Scientist: The surface this nanobody covers is a patchwork of helix, loop and strand on an ABM domain-containing protein.

The target sequence is MTEVLEITTLQLAGGLTAADFIDANTDINAYLRRQPGFRWRRIVQREDRTILDIVAYDDLARARAGAAGITGEMGDSPVHDTIDHSTVDWQMTTVLQHVEGPRR

The starting nanobody is EVQLVESGGGLVQAGESLRLSCAASGSISDAYYAGWYRQPPGKQREGVAAITFRGTIEYAESVKGRFAISKANAKNTVYLQMNSLRPEDTAVYYCKVLKDASTYWGQGTQVTVSS

Computed backbone of the complex, before any changes:
Amino acid sequence: MTEVLEITTLQLAGGLTAADFIDANTDINAYLRRQPGFRWRRIVQREDRTILDIVAYDDLARARAGAAGITGEMGDSPVHDTIDHSTVDWQMTTVLQHVEGPRR
Amino acid sequence: EVQLVESGGGLVQAGESLRLSCAASGSISDAYYAGWYRQPPGKQREGVAAITFRGTIEYAESVKGRFAISKANAKNTVYLQMNSLRPEDTAVYYCKVLKDASTYWGQGTQVTVSS
């Protein structure tokens, strides 16, 4: 079993902010919490304002199933109106090493 | 894994038409995004036309009214009809498909438009 990160880079649709994107993800976050093998999600922004959306799953099969529902079950989500689809780049990556920090 | 093969490029005169085809090795009916990009000589690759999973079609401003994208799901093929070609349309044209949270690119087909 090898943890997989789905990594997506994107630009927002014109005139929208990172806050608009985060707000539009409310239903997606609920959907993800229901997916078998979902671990965590981090949405980050680079200095050039590119969004990096990172979703962790137990394995590749779980990651592919979770991603399929984004266009299926969640096809009407407002998140799809916040994205410049021409700028989207997707990849599935395999975690080679995880190092946990001290407990807080 | 999906493989993409572009065809239909060539040398044409300004004002003529070409039709590009992008044949996919698997189904593209559920593709998140299918589109065409081009890389002009000495320039960065740029978007030309796309179809999203919701059926929305997008065009670069420079090709609106001249180019038309379509997708034939039964044939697993994406087309780009290019009319009224101009020398500035000269580029290597690439097909891109996003499916199952993976990005697939073709190898490219050369389009050369002489004045």

Numbering runs sequentially along each chain, without an antibody scheme. How do the two meet?

Colleague: The binder's CDR1 and CDR2 lie over the target's Thr71, His80 and His85, while CDR3 reaches the target's Val88 and a strand carrying Asp89 and Trp90. All structures and outcomes here are computed, not measured. Each trial is compared with the baseline, the best design so far.

Scientist: What does the binder's glutamate 58 to tyrosine, in CDR2, do?

Colleague: It ranks worse. Glu58 sits near the target's Asp84, another negative charge. Tyrosine removes that repulsion but only grazes the target's His85, so the contacts leave the decline unexplained.

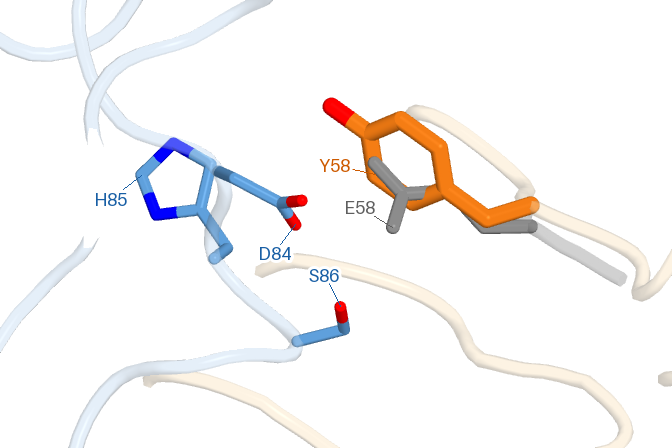
Glutamate 58 to tyrosine near the target's Asp84, His85 and Ser86, with the old side chain gray, the new orange and target residues blue. In every panel, a dashed line is a polar contact in that particular model; the description keeps to bonds found in a majority of the models.

Scientist: And tyrosine 32 to tryptophan, in CDR1?

Colleague: Predicted affinity falls. Tyr32 rests against the target's Thr71, His85, Val88 and Trp90 and hydrogen-bonds to His85. Tryptophan keeps only Thr71 and Val88, and new hydrogen bonds from the binder's Glu58 apparently cannot compensate.

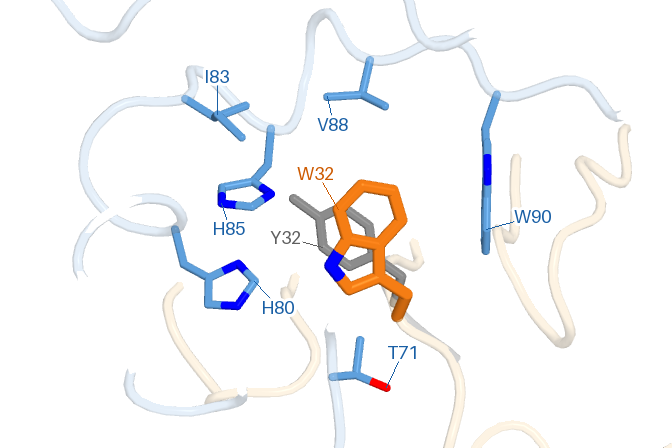
Tyrosine 32 to tryptophan among the target's Thr71, His85, Val88 and Trp90.

Scientist: What about leucine 98 to isoleucine, in CDR3?

Colleague: It is superior by the score and becomes the baseline. Both side chains touch the target's Val88 and Trp90, and the binder's Thr103 actually loses a hydrogen bond. Isoleucine's earlier branching may fit this hydrophobic patch better, though the contacts do not show it.

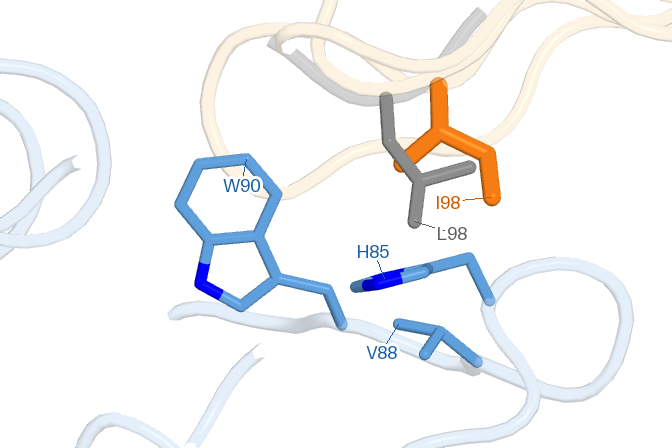
Leucine 98 to isoleucine beside the target's Val88 and Trp90.

Scientist: How does tyrosine 32 to asparagine fare?

Colleague: It ranks far worse, and no reliable bound arrangement emerges. Asparagine can hydrogen-bond, but is probably too short to span the target's Thr71, His85 and Val88 as tyrosine does.

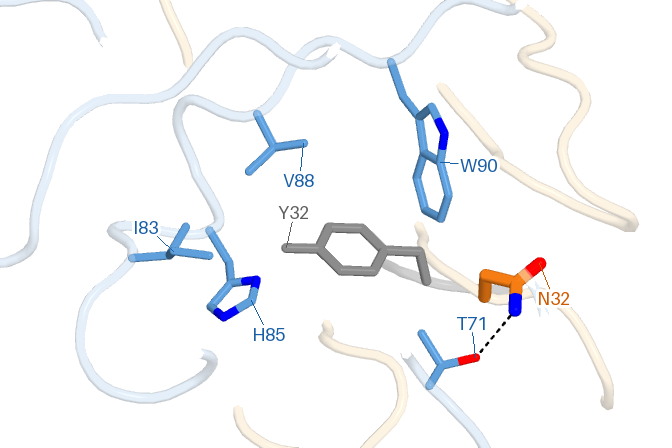
Tyrosine 32 to asparagine near the target's Thr71, His85 and Val88.

Scientist: And arginine 54 to lysine, in CDR2?

Colleague: That is predicted to be tolerated, ranking about level, so the baseline stays. Arg54 lies against the target's His80 and forms a salt bridge with its Asp81. Lysine merely brushes Gly75 and His80, suggesting the bridge contributes little.

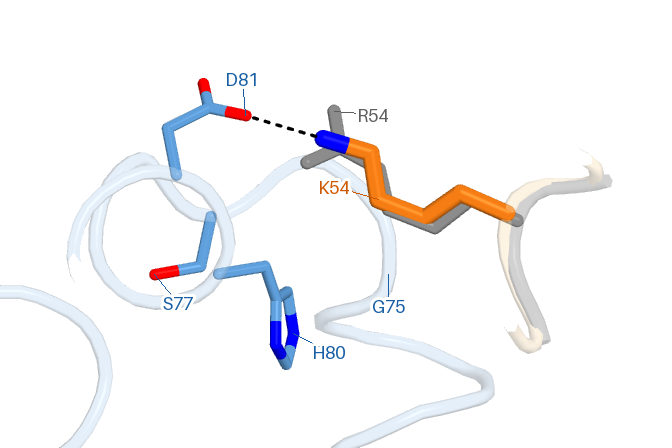
Arginine 54 to lysine near the target's Gly75, His80 and Asp81.

Scientist: Suppose we combine tyrosine 32 to serine with alanine 101 to methionine, in CDR3?

Colleague: The pair is predicted to be severely damaging, and its placement is uncertain. Serine gives up Tyr32's ring, while methionine adds bulk where Ala101 meets the target's Trp90, Gln91 and Met92. Either could be responsible.

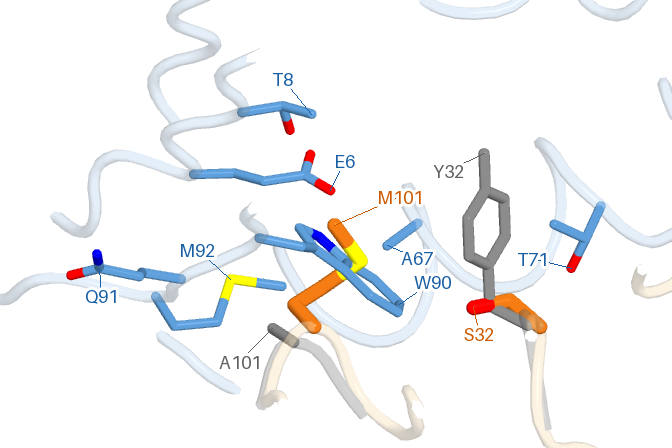
Alanine 101 to methionine and tyrosine 32 to serine, laid onto the earlier pose near the target's Thr71, Trp90 and Met92.

Scientist: What of threonine 52 to valine, in CDR2?

Colleague: It is expected to be a stronger binder and is carried forward. Valine replaces a hydroxyl with a methyl and still touches the target's His85, whose ring may prefer a nonpolar neighbor. The binder's Thr103 also gains hydrogen bonds to the backbone of the target's Trp90.

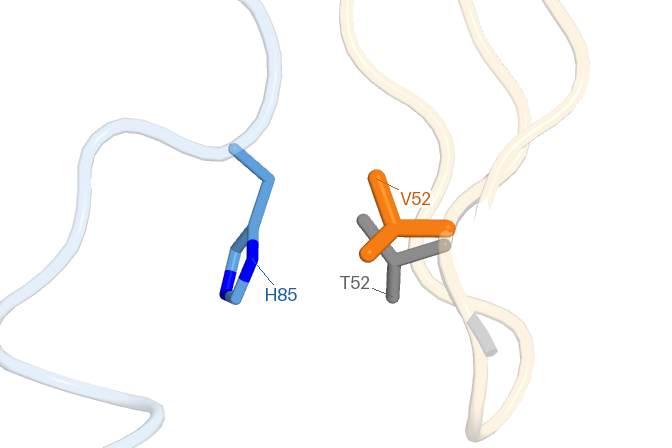
Threonine 52 to valine beside the target's His85.

Scientist: And arginine 54 to leucine with alanine 101 to phenylalanine?

Colleague: Predicted affinity falls sharply, with no dependable model of the complex. Leucine cannot reproduce Arg54's polar links to the target's Gly75 and Asp81, and phenylalanine may crowd the target's Trp90 and Met92. Neither substitution is isolated.

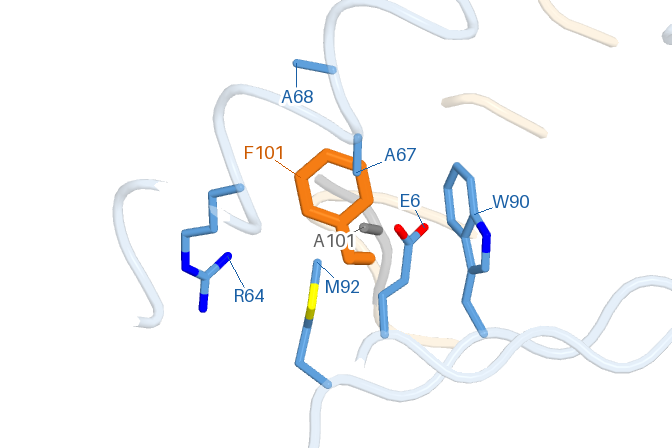
Alanine 101 to phenylalanine near the target's Trp90 and Met92.

Scientist: What happens with tyrosine 33 to leucine, in CDR1, plus glutamate 58 to lysine?

Colleague: The pair ranks better, and both enter the baseline. Leu33 keeps tyrosine's contact with the target's Ser86 but gives up His85, which the binder's Phe53 now touches. Lys58 turns repulsion from the target's Asp84 into a salt bridge, and the binder's Lys96 gains one with the target's Asp89. Charge pairing plausibly helps, but the credit cannot be divided.

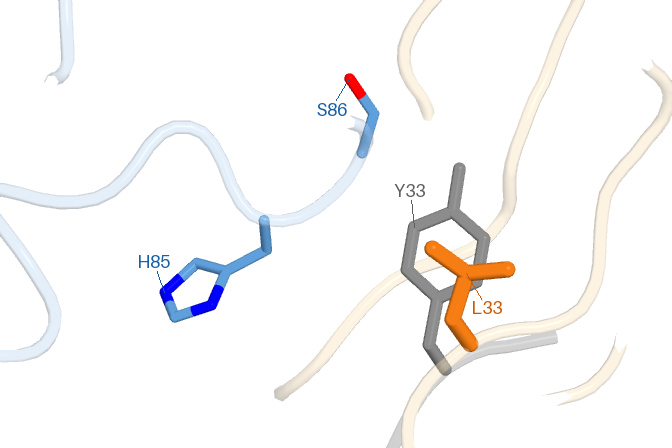
Tyrosine 33 to leucine beside the target's His85 and Ser86.

Scientist: And lysine 96 to asparagine, in CDR3?

Colleague: It is far inferior by the score. Besides bridging to the target's Asp89, Lys96 hydrogen-bonds to the backbone of its Val88. Asparagine, shorter and neutral, finds no lasting partner, and the binder's Val52, Phe53 and Thr103 also lose contacts.

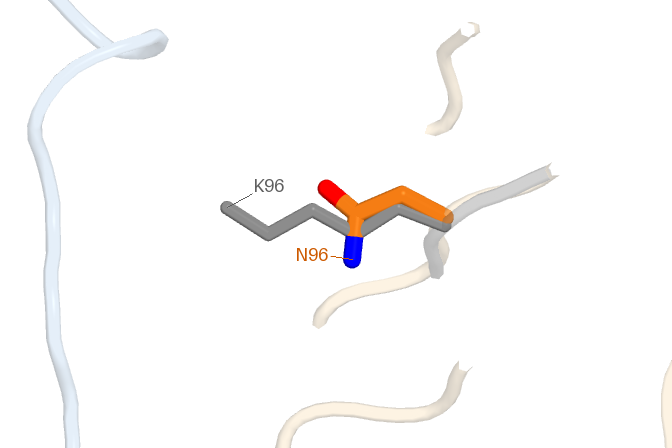
Lysine 96 to asparagine, with the old binder laid onto the new pose and no target residue close enough to draw.

Scientist: How about lysine 96 to leucine?

Colleague: This is expected to be a much weaker binder. Leucine can make neither polar interaction and has no consistent contact with the target. The binder's Leu33 and Val52 also leave the target's Ser86, so Lys96 may help seat the wider interface.

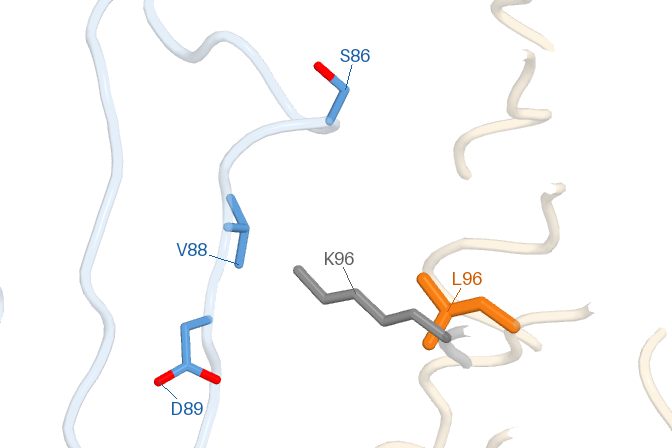
Lysine 96 to leucine near the target's Ser86, Val88 and Asp89.

Scientist: What does arginine 54 to tyrosine do?

Colleague: Predicted affinity falls. Arg54 now hydrogen-bonds to the backbone of the target's Gly75, whereas tyrosine leans on and bonds to the target's His85. The binder's Phe53 loses both those residues, so the new ring may disturb its neighbor.

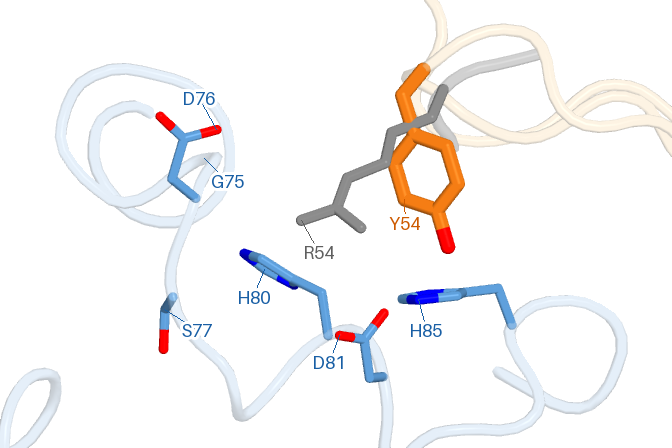
Arginine 54 to tyrosine near the target's Gly75, His80 and His85.

Scientist: And phenylalanine 53 to tyrosine, in CDR2?

Colleague: It ranks about the same, so Phe53 stays. Either ring nestles against the target's Thr71, Gly75, His80 and His85. The hydroxyl adds a hydrogen bond to the Gly75 backbone, perhaps only repaying the cost of shedding water.

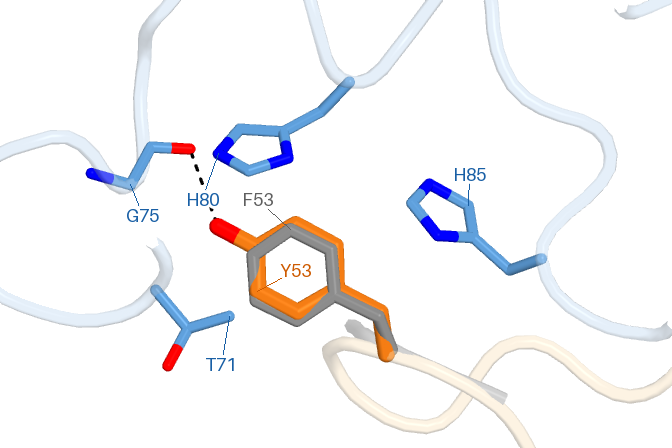
Phenylalanine 53 to tyrosine among the target's Thr71, Gly75, His80 and His85.

Scientist: What about lysine 96 to arginine?

Colleague: It is predicted to be severely damaging. Arginine retains both the hydrogen bond to the target's Val88 and the salt bridge to its Asp89, so the contacts offer no explanation. Its broader tip may fit poorly; positive charge alone seems insufficient.

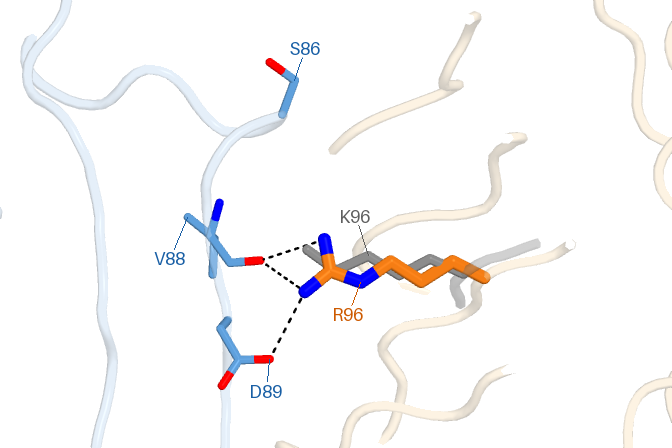
Lysine 96 to arginine beside the target's Val88 and Asp89.

Scientist: And arginine 54 to tyrosine together with lysine 58 to tryptophan?

Colleague: That is inferior by the score. Tyr54 loses the bond to the target's Gly75 and only skims its His80. Trp58 trades the salt bridge with the target's Asp84 for contact with its Ser86. Tyr54 alone already ranks worse, so tryptophan's share is unclear.

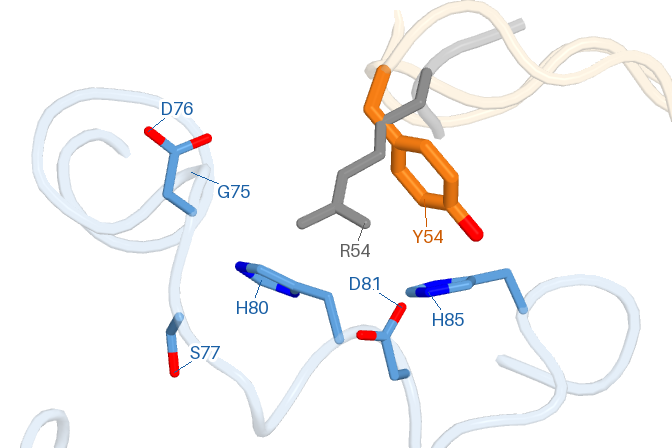
Arginine 54 to tyrosine near the target's Gly75 and His80.

Scientist: How does phenylalanine 53 to glutamine turn out?

Colleague: Predicted affinity falls steeply. Of the ring's partners, only the target's Thr71 remains, and just faintly. Since tyrosine is tolerated, this site probably needs a broad aromatic face, which a flexible amide lacks.

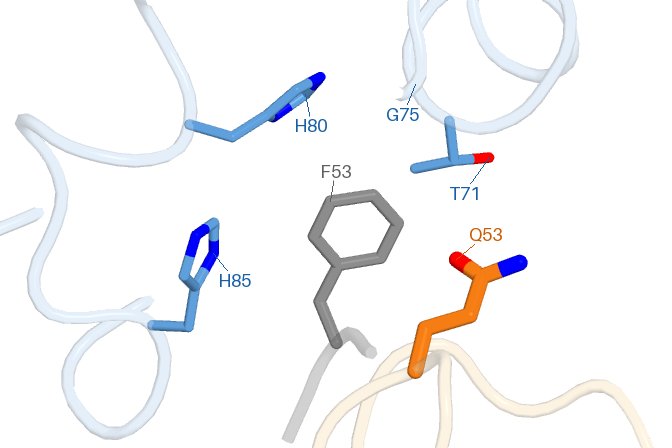
Phenylalanine 53 to glutamine near the target's Thr71, Gly75, His80 and His85.

Scientist: And isoleucine 98 to lysine?

Colleague: It ranks far worse, with no trustworthy binding position. Ile98 covers the target's Val88 and Trp90, and burying a charge against that hydrophobic patch is probably costly.

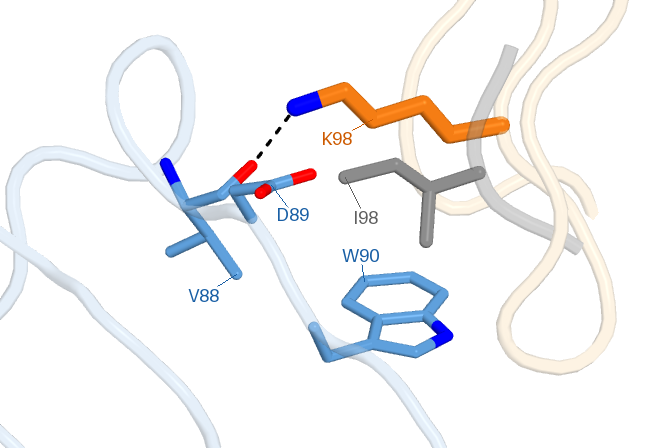
Isoleucine 98 to lysine near the target's Val88, Asp89 and Trp90.

Scientist: What about threonine 103 to tyrosine, in CDR3?

Colleague: It is expected to be a much weaker binder, and how it would dock is uncertain. Thr103 hydrogen-bonds to the backbone of the target's Trp90 through both main chain and side chain. A bulky ring may prevent that close approach to the strand.

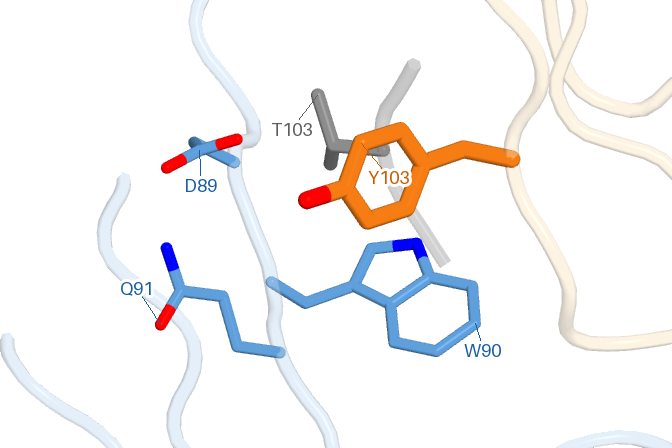
Threonine 103 to tyrosine beside the target's Asp89, Trp90 and Gln91.

Scientist: Which design is best overall?

Colleague: The one combining tyrosine 33 to leucine, threonine 52 to valine, glutamate 58 to lysine and leucine 98 to isoleucine. It ranks far better than the start, and its interface is predicted with confidence.

Its sequence is EVQLVESGGGLVQAGESLRLSCAASGSISDAYLAGWYRQPPGKQREGVAAIVFRGTIKYAESVKGRFAISKANAKNTVYLQMNSLRPEDTAVYYCKVIKDASTYWGQGTQVTVSS

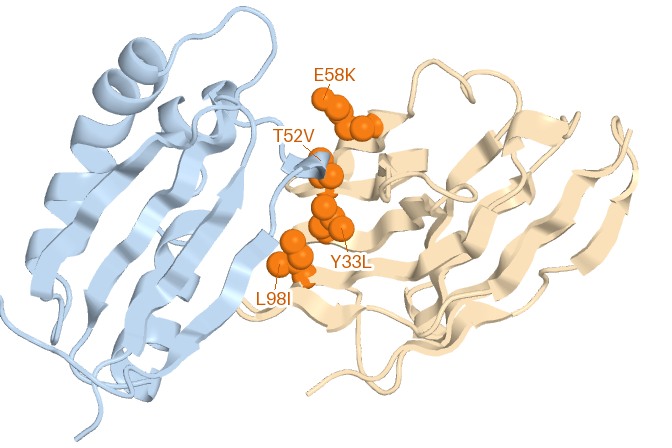
The whole final complex, with the target pale blue, the binder pale orange and side chains differing from the start as orange spheres.

Scientist: So what does this target want from a binder?

Colleague: The predictions favor tyrosine at binder position 32, spanning the target's Thr71, His85, Val88 and Trp90, and phenylalanine or tyrosine at 53, against its Gly75 and His80. They favor branched nonpolar side chains nearby: valine at 52 by the target's His85, and isoleucine at 98 over its Val88 and Trp90. Position 96 needs lysine specifically, facing the target's Asp89, and threonine at 103 holds the strand's backbone. Leucine at 33 and lysine at 58, opposite the target's Asp84, are favored as a pair, while 54 accepts arginine or lysine.

They disfavor replacing Tyr32 or Lys96, losing the ring at 53, a charge at 98, and tyrosine at 54 or 103. Enlarging Ala101 also looks risky, although it appears only alongside other substitutions.